Antibody Fv variants against a carrier domain-containing protein from Pseudomonadota

Target sequence: MQHLEAVRNILGDVLNLGERKHTLTASSVLLGNIPELDSMAVVNVITALEEYFDFSVDDDEISAQTFETLGSLALFVEHKLSH

Starting Fv, heavy and light chains: VH: EVQLQQSGAELVKPGASVKLSCTASGFTHNIYLLHWVKQRPEQGLEWIGRIELEEGKTKYDPKFQGKATITADTSSNTAYLQLSSLTSEDTAVYYCARGLRMSYWGQGTTLTVSS VL: DIVLTQSQKFMSTSVGDRVSVTCKASQNVGNYVAWYQQKPGQSPKALIYSASRRQSGVPDRFTGSGSGTDFTLTISNVQSEDLAEYFCQQNLDGLYTFGGGTKLEIK

Predicted starting complex, target first:
Amino acid sequence: MQHLEAVRNILGDVLNLGERKHTLTASSVLLGNIPELDSMAVVNVITALEEYFDFSVDDDEISAQTFETLGSLALFVEHKLSH
Amino acid sequence: EVQLQQSGAELVKPGASVKLSCTASGFTHNIYLLHWVKQRPEQGLEWIGRIELEEGKTKYDPKFQGKATITADTSSNTAYLQLSSLTSEDTAVYYCARGLRMSYWGQGTTLTVSS
Amino acid sequence: DIVLTQSQKFMSTSVGDRVSVTCKASQNVGNYVAWYQQKPGQSPKALIYSASRRQSGVPDRFTGSGSGTDFTLTISNVQSEDLAEYFCQQNLDGLYTFGGGTKLEIK
């Protein structure tokens, strides 16, 4: 899964997870499982992804499914970069 | 076409309550957040709060806690703003806005609180 | 609470000019600032997010800059349709707050 490590690092930085970011795998549940990832943190994560990968995310592209797992977030990034 | 359609103008007496609505159409998938914003004449924009459409979780600016209640009905793609114990300070235009960055705005609903 | 201050309430300019609208945050908000335009009688329209990223469909003459506490919206080659009020907004920590607004008049 391309970009998984970069997305993990961005999550760790935005949420201030420190060493806990290293426990995250593609199957790791995000929304509802990481206390730091509240609805406002989602805004911050999306903004950080746009900055790092140099793409734009429209508000109608984001759903709860996007943030279901680390893997689903990495796939979202892969999709944005392919198009 | 993406649209946020708000309910019509309201004229109400002090002490009453009112419930404003905002219905979304034309979106290709769920937008995570819906916000309500107040604008009084010659005043700036004031964020009231927002609701997470899927989970129903709300957050409010402290100035509006106890004044405002935000709810949603996902089956009809409609969000509501209820304002209680109305005073002349509640006279304003109320906007709904949708999206993480408030990229989509409704047309506004004028509320007039007058005796 | 984070307070956004737009120190100039009114600004005047002419078509073709370059104008800058400023916004100061009471504490560091990183780049989590947006800019909105509200033309007379209309709803606000999103212009800039993440301090410098332009929303889709916004003309190139609108440019955002700054980080931390000091932010600027620059309008180059001002057009008559840019007559509006401009608001900065921050969304750090999940509270969305707006600046007091700056009304741009065009002579």

The site spans the target's helical stretch from Ser39 to Glu51 and the acidic, partly looped segment from Asp54 to Ala64, along with Leu31 and Asp38. Antibody residues are labelled heavy or light and numbered sequentially along each chain; unlabelled residues are the target's. All structures and binding changes here are a model's predictions, not observations. Each variant is compared with the reference, the best design so far.

Variant 1. Heavy p.His29Asn/p.Tyr32Trp alters CDR-H1 of the starting design, which the model cannot place reliably, so the old contacts are unknown. The variant is predicted to bind better and becomes the reference. Heavy Asn29 hydrogen-bonds to the Asp60 backbone, and heavy Trp32 lies against Val42, Ile62, Ser63 and Ala64. The broad ring may anchor the loop, though either mutation could be responsible.

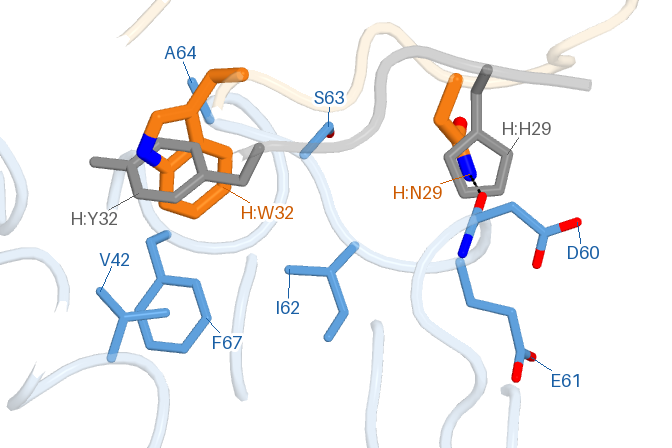
Heavy p.His29Asn/p.Tyr32Trp near Val42, Asp60 and Ile62 to Ala64, with old side chains gray, new ones orange and target residues blue. Only one of the repeated predictions is pictured each time, with dashes for its possible hydrogen bonds; the text goes by what most predictions agree on, which may be fewer bonds.

Variant 2. Heavy p.Gly99Leu/light p.Asp93Ser replaces a CDR-H3 glycine that grazes Asp59 and a CDR-L3 aspartate with no lasting contact. The computed consequence for complex formation is a loss. No dependable pose remains, perhaps because leucine crowds the loop beside Asp59.

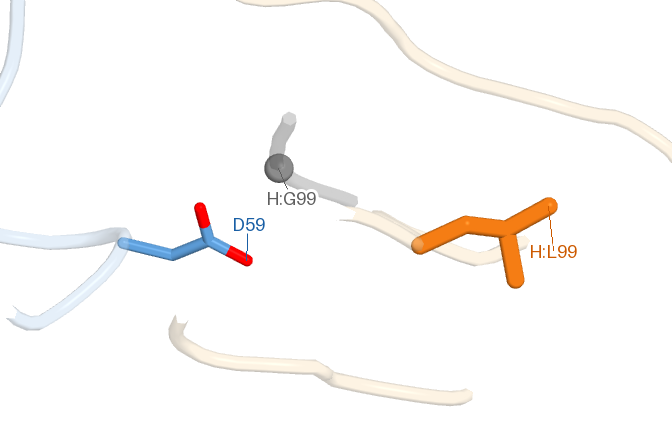
Heavy p.Gly99Leu beside Asp59, overlaid on the reference.

Variant 3. Heavy p.Glu52Asn/p.Gly99His changes a CDR-H2 glutamate that hydrogen-bonds to Ser39, and the same glycine. With these introduced, the predicted verdict is impairment. The placement is again uncertain. Heavy position 99 may lack room for a large side chain, but changing heavy Glu52 could also cost something.

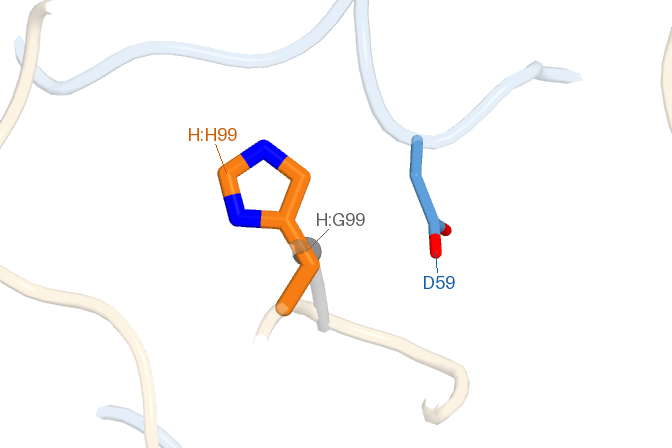
Heavy p.Gly99His beside Asp59.

Variant 4. In heavy p.Leu100Lys/light p.Asp93Glu, the CDR-H3 leucine being replaced rests on Val42, Val43 and Ile62 and bonds to Asp59 through its backbone; the aspartate has no regular partner. The variant is predicted to bind worse. It has no settled pose, plausibly because a charged amine suits this hydrophobic patch poorly.

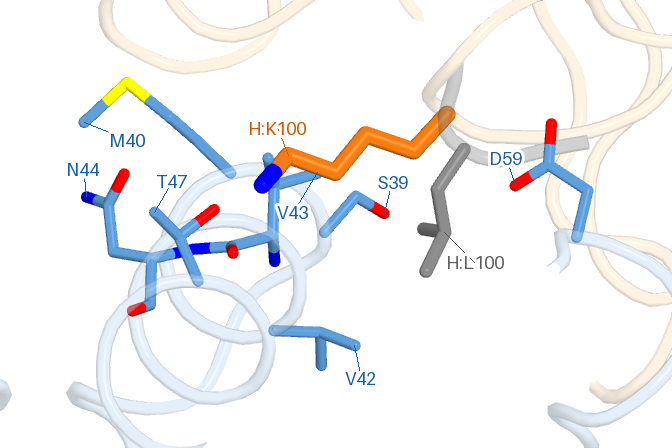
Heavy p.Leu100Lys near Val42, Val43 and Asp59, overlaid on the reference.

Variant 5. Heavy p.Asn30Thr/light p.Leu92Ile changes residues that only brush the target, the first at Ile62 to Ala64 and the second at Met40. The model finds little difference in complex formation, and the reference stays. Neither new residue keeps a contact, suggesting that those touches matter little.

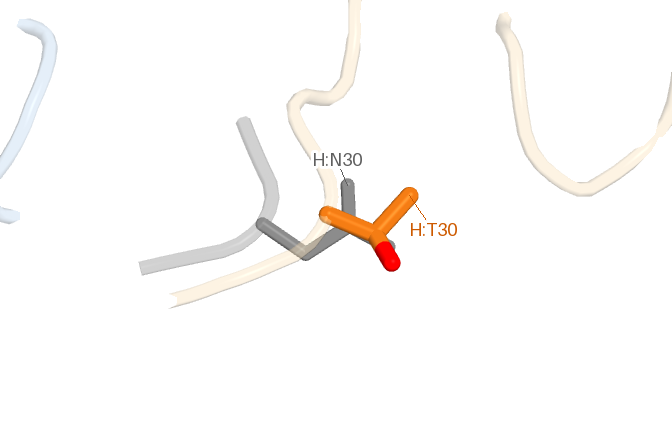
Heavy p.Asn30Thr, with no target residue near enough to draw.

Variant 6. Heavy p.Ser103Leu/light p.Asp93Leu replaces the uninvolved aspartate and a CDR-H3 serine that sits against Asp59, bonding through both backbone and hydroxyl. The predicted verdict on binding is impairment. The model loses a clear pose. Leucine may be too bulky beside Asp59, although light Asp93 has now changed in several losing pairs and could matter indirectly.

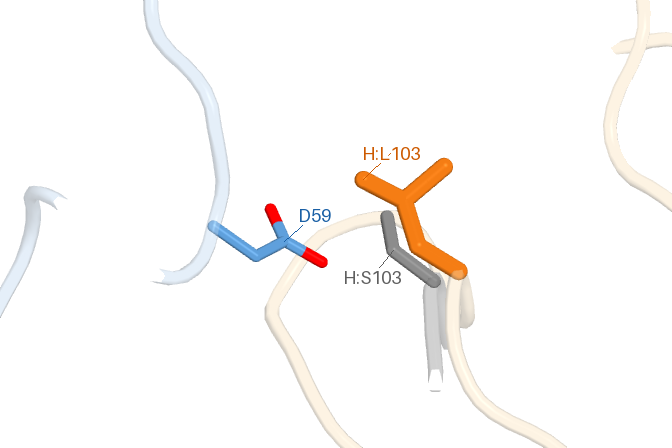
Heavy p.Ser103Leu beside Asp59.

Variant 7. Light p.Ser50Thr adds a methyl group to a CDR-L2 residue just reaching Thr47. The variant is predicted to bind about as well and is not kept. The threonine packs against Thr47, apparently too small an addition to matter.

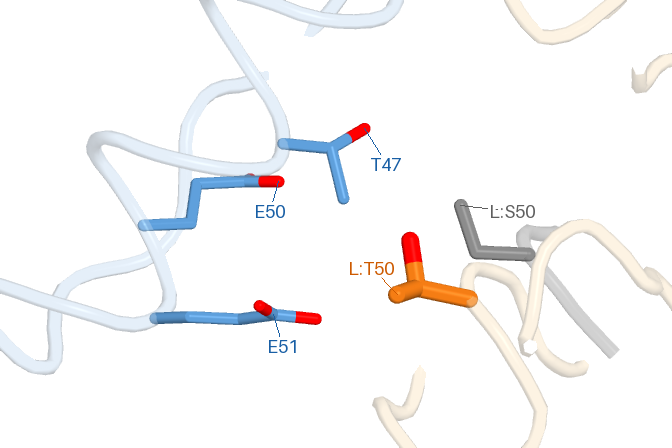
Light p.Ser50Thr near Thr47, Glu50 and Glu51.

Variant 8. Heavy p.Leu34Asn changes a CDR-H1 residue with no persistent target contact. The computed consequence is a gain, making this the reference. The asparagine makes no contact either, but heavy Trp32 now also reaches Leu31. The effect is presumably indirect, perhaps through the loop's shape.

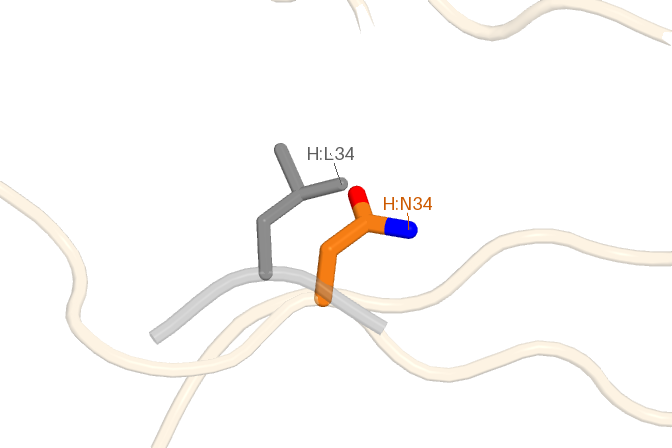
Heavy p.Leu34Asn, with no target residue in drawing range.

Variant 9. Light p.Tyr32Ile/p.Arg53Tyr replaces a CDR-L1 tyrosine resting on Asn44 and a CDR-L2 arginine that lies along Glu50 and bonds to Ser56 and the Phe55 backbone. With both introduced, binding is expected to suffer. Light Ile32 only skims Val43 and Asn44, and light Tyr53 skims Glu50 and Glu51. Light Ser56 loses its bond to Asp58, while heavy Leu100 picks up Val42. The lost polar contacts probably outweigh that addition.

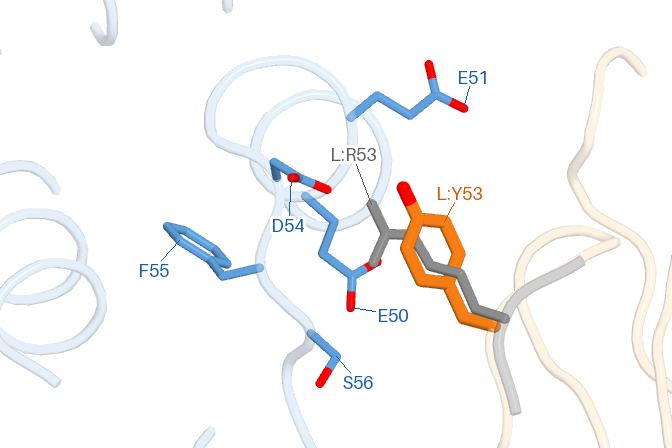
Light p.Arg53Tyr near Glu50, Glu51, Phe55 and Ser56.

Variant 10. Heavy p.Leu100Ile/p.Ser103Val changes the leucine on Val43 and Ile62 and the serine, both bonded to Asp59. The variant is predicted to bind far worse. No reliable pose survives. Both replacements branch next to the backbone, so either might distort the loop's hold on Asp59.

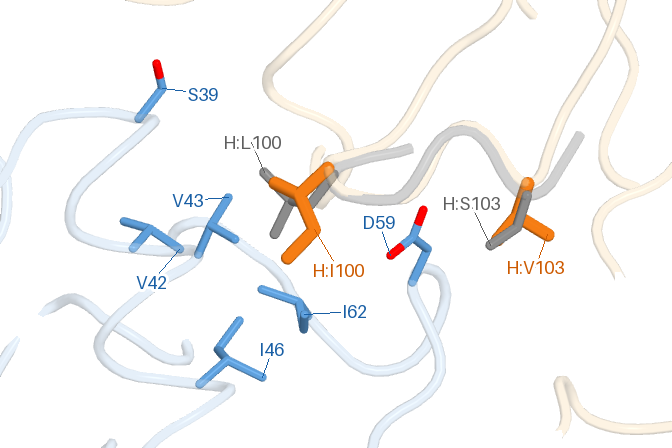
Heavy p.Leu100Ile/p.Ser103Val near Val42, Val43, Asp59 and Ile62.

Variant 11. Heavy p.Arg101Thr/light p.Arg53Phe removes two arginines. The heavy one forms a salt bridge with Glu50, bonds to the Val57 backbone and uses its own backbone to hold Asp59; the light one engages Glu50, Phe55 and Ser56. The computed consequence is a large loss. The complex is no longer well defined, likely because two positive hydrogen-bond donors leave an acidic surface together.

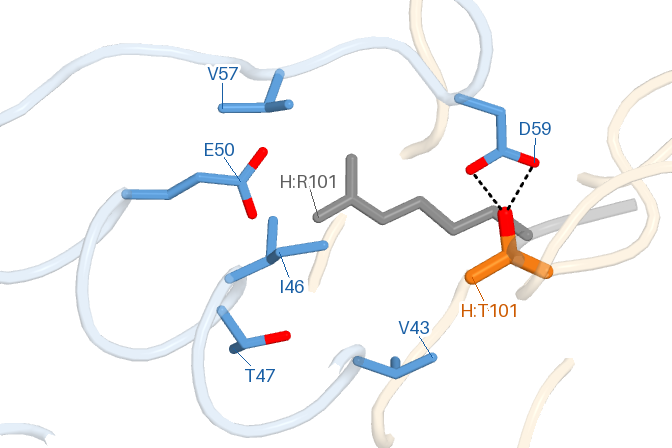
Heavy p.Arg101Thr near Glu50, Val57 and Asp59.

Variant 12. Light p.Gln55His/p.Asn91Tyr replaces a glutamine without a stable contact and a CDR-L3 asparagine that grazes Met40 and Val43. The predicted verdict is improvement, and both are carried forward. Light Tyr91 packs against Val43, while light His55 stays out of contact. Light Tyr49 trades packing on Glu50 for a bond to the Val57 backbone. Better cover of hydrophobic Val43 is a plausible, though not isolated, cause.

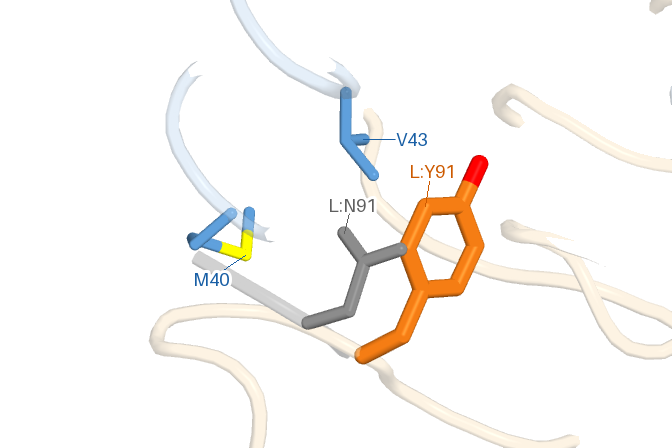
Light p.Asn91Tyr near Met40 and Val43.

Variant 13. Light p.Tyr32Arg/p.Ser56Trp changes a tyrosine that now lies on Met40 and Val43 and bonds to Asn44, and a serine bonded to Asp58. The variant is predicted to bind about as well, so the reference stands. Light Arg32 keeps the Asn44 bond and rests on Thr47, light Trp56 hardly meets Asp58, and light Tyr49 reverses its recent trade. Unlike isoleucine, arginine may have the reach and polarity to stand in for tyrosine.

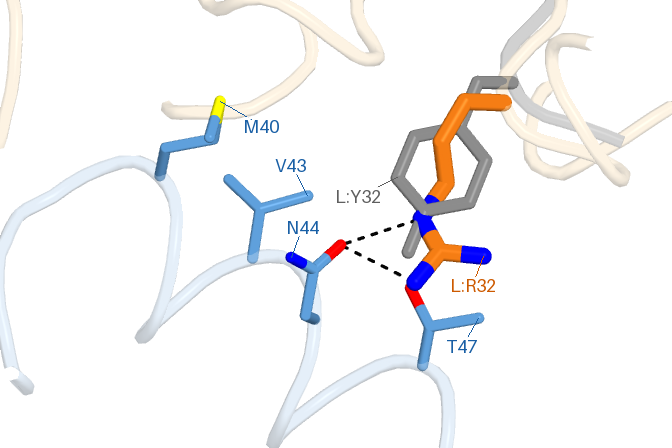
Light p.Tyr32Arg near Met40, Val43, Asn44 and Thr47.

Variant 14. Heavy p.Thr28His/p.Ser103Ala replaces a threonine at the edge of Asp60 and the serine holding Asp59. The model finds little difference in complex formation, and neither is retained. Heavy Ala103 keeps the packing and backbone bond, heavy His28 bonds to Asp60 through its backbone, and light Arg53 gains a salt bridge with Asp54. Smallness seems more important than the hydroxyl at heavy 103, unless the new contacts mask a cost.

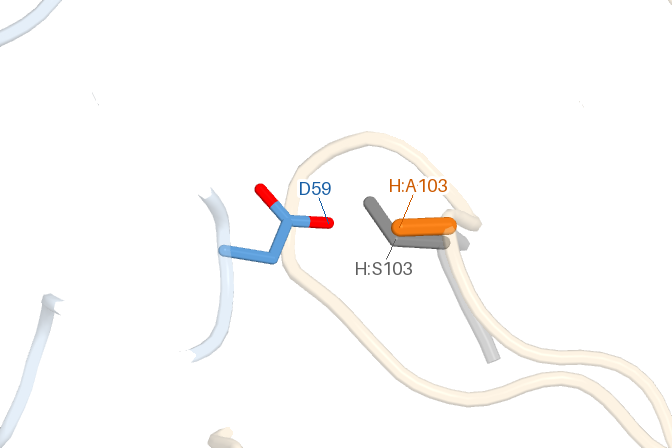
Heavy p.Ser103Ala beside Asp59.

Variant 15. Heavy p.Leu100Asn alone changes the leucine that covers Val43 and Ile62 and bonds to Asp59. The predicted verdict is severe impairment. Asparagine keeps Val43 and the backbone bond but loses Ile62, and heavy Ile31 and heavy Tyr104 both release Asp60. Together with the lysine and isoleucine variants, this suggests a need for both leucine's hydrophobicity and its shape.

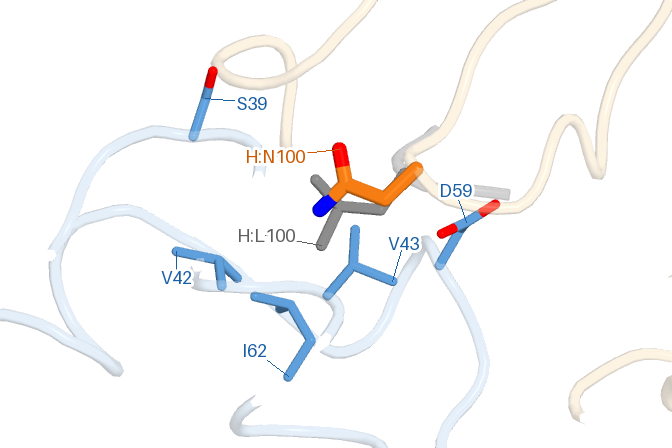
Heavy p.Leu100Asn near Val42, Val43, Asp59 and Ile62.

Variant 16. Heavy p.Trp32Tyr/light p.Tyr96Phe restores the original residue where tryptophan covers Leu31, Val42 and Ile62 to Ala64, and alters a CDR-L3 tyrosine with no consistent contact. The variant is predicted to bind better and becomes the reference. Heavy Tyr32 lies against Asp59 and bonds to its backbone, while light Phe96 packs on Met40. Heavy Asn29 and heavy Ile31 leave Asp60, and the backbone of heavy Ile31 takes over bonding to Ser39 from heavy Glu52. Heavy Lys57 forms a salt bridge with Asp38, though heavy Glu52 comes close to that like charge. Either the nonpolar ring on Met40 or the reseated heavy loops could explain the gain.

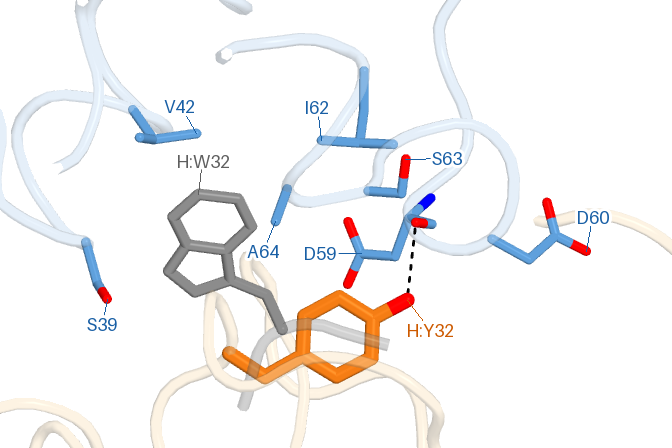
Heavy p.Trp32Tyr near Val42, Asp59 and Ile62 to Ala64.

Variant 17. Heavy p.Leu33Tyr/light p.Arg53Gly replaces a leucine resting on Ser39 and the arginine that now has a salt bridge with Glu50 and bonds to Ser56 and the Glu50 and Phe55 backbones. The computed consequence is a large loss. Heavy Tyr33 keeps Ser39 and bonds to the Met40 backbone, but light Gly53 only grazes Ser56. Despite new contacts from heavy Glu52 and light Tyr49, the Asp38 salt bridge goes, as does the packing of heavy Leu100 on Ile62 and light Tyr32 on Asn44. Losing the arginine's network is the likelier cause.

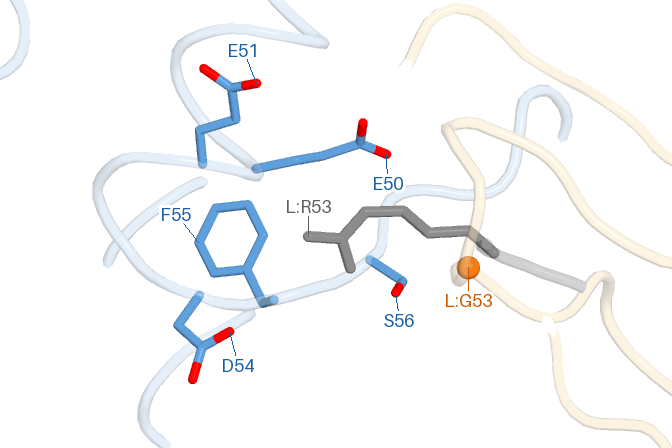
Light p.Arg53Gly near Glu50, Asp54, Phe55 and Ser56.

Variant 18. Heavy p.Asn29Ser/light p.Tyr49Arg changes an asparagine lying on Ser63 and a framework tyrosine bonded to Glu50 and the Val57 backbone. The predicted verdict is improvement, and both are kept. Heavy Ser29 retains Ser63 and adds a bond to the Ala64 backbone. Light Arg49 keeps the Val57 bond and forms salt bridges with Glu50 and Asp58, while heavy Arg101 gains packing on Val43. A positive charge between two acids probably helps, though the serine may contribute too.

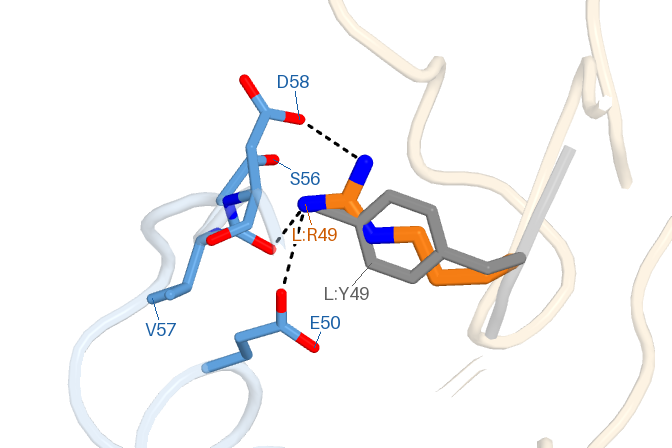
Light p.Tyr49Arg near Glu50, Val57 and Asp58.

Variant 18 is the best design overall, with a confidently modelled interface and far better predicted binding than the start. It carries heavy p.His29Ser/p.Leu34Asn and light p.Tyr49Arg/p.Gln55His/p.Asn91Tyr/p.Tyr96Phe.

Final Fv: VH: EVQLQQSGAELVKPGASVKLSCTASGFTSNIYLNHWVKQRPEQGLEWIGRIELEEGKTKYDPKFQGKATITADTSSNTAYLQLSSLTSEDTAVYYCARGLRMSYWGQGTTLTVSS VL: DIVLTQSQKFMSTSVGDRVSVTCKASQNVGNYVAWYQQKPGQSPKALIRSASRRHSGVPDRFTGSGSGTDFTLTISNVQSEDLAEYFCQQYLDGLFTFGGGTKLEIK

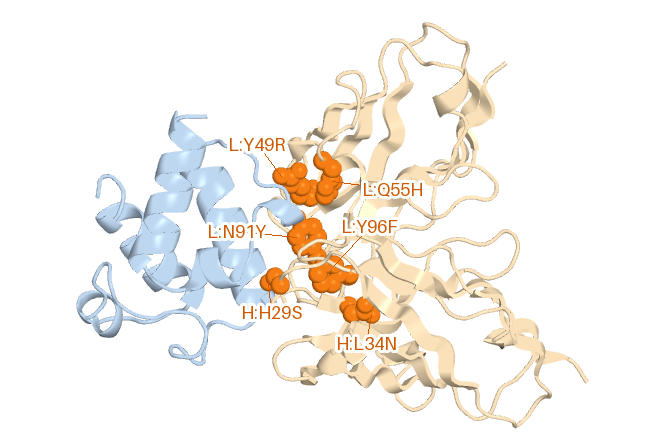
The final complex, target pale blue and antibody pale orange, with side chains that differ from the start as orange spheres.

The predictions favor nonpolar cover for the target's hydrophobic patch: heavy Leu100 on Val42, Val43 and Ile62, light Tyr91 on Val43, light Phe96 on Met40, and heavy Ile31 on Leu31 and Ile62 to Ala64. Around it they favor positive side chains, with heavy Arg101, light Arg49 and light Arg53 meeting Glu50, Asp54, Asp58 and Asp59, and heavy Lys57 meeting Asp38. Asp59 is held by CDR-H3, which appears to need small residues at heavy 99 and 103. Hydrogen-bonding side chains suit heavy 29 and 32 along the target backbone, and light 32 at Asn44.

The predictions argue against crowding Asp59, removing the arginines, or putting a polar, charged or beta-branched residue at heavy 100. Of these cautions, only the cost of asparagine at heavy 100 rests on a single mutation; the others are inferred from pairs.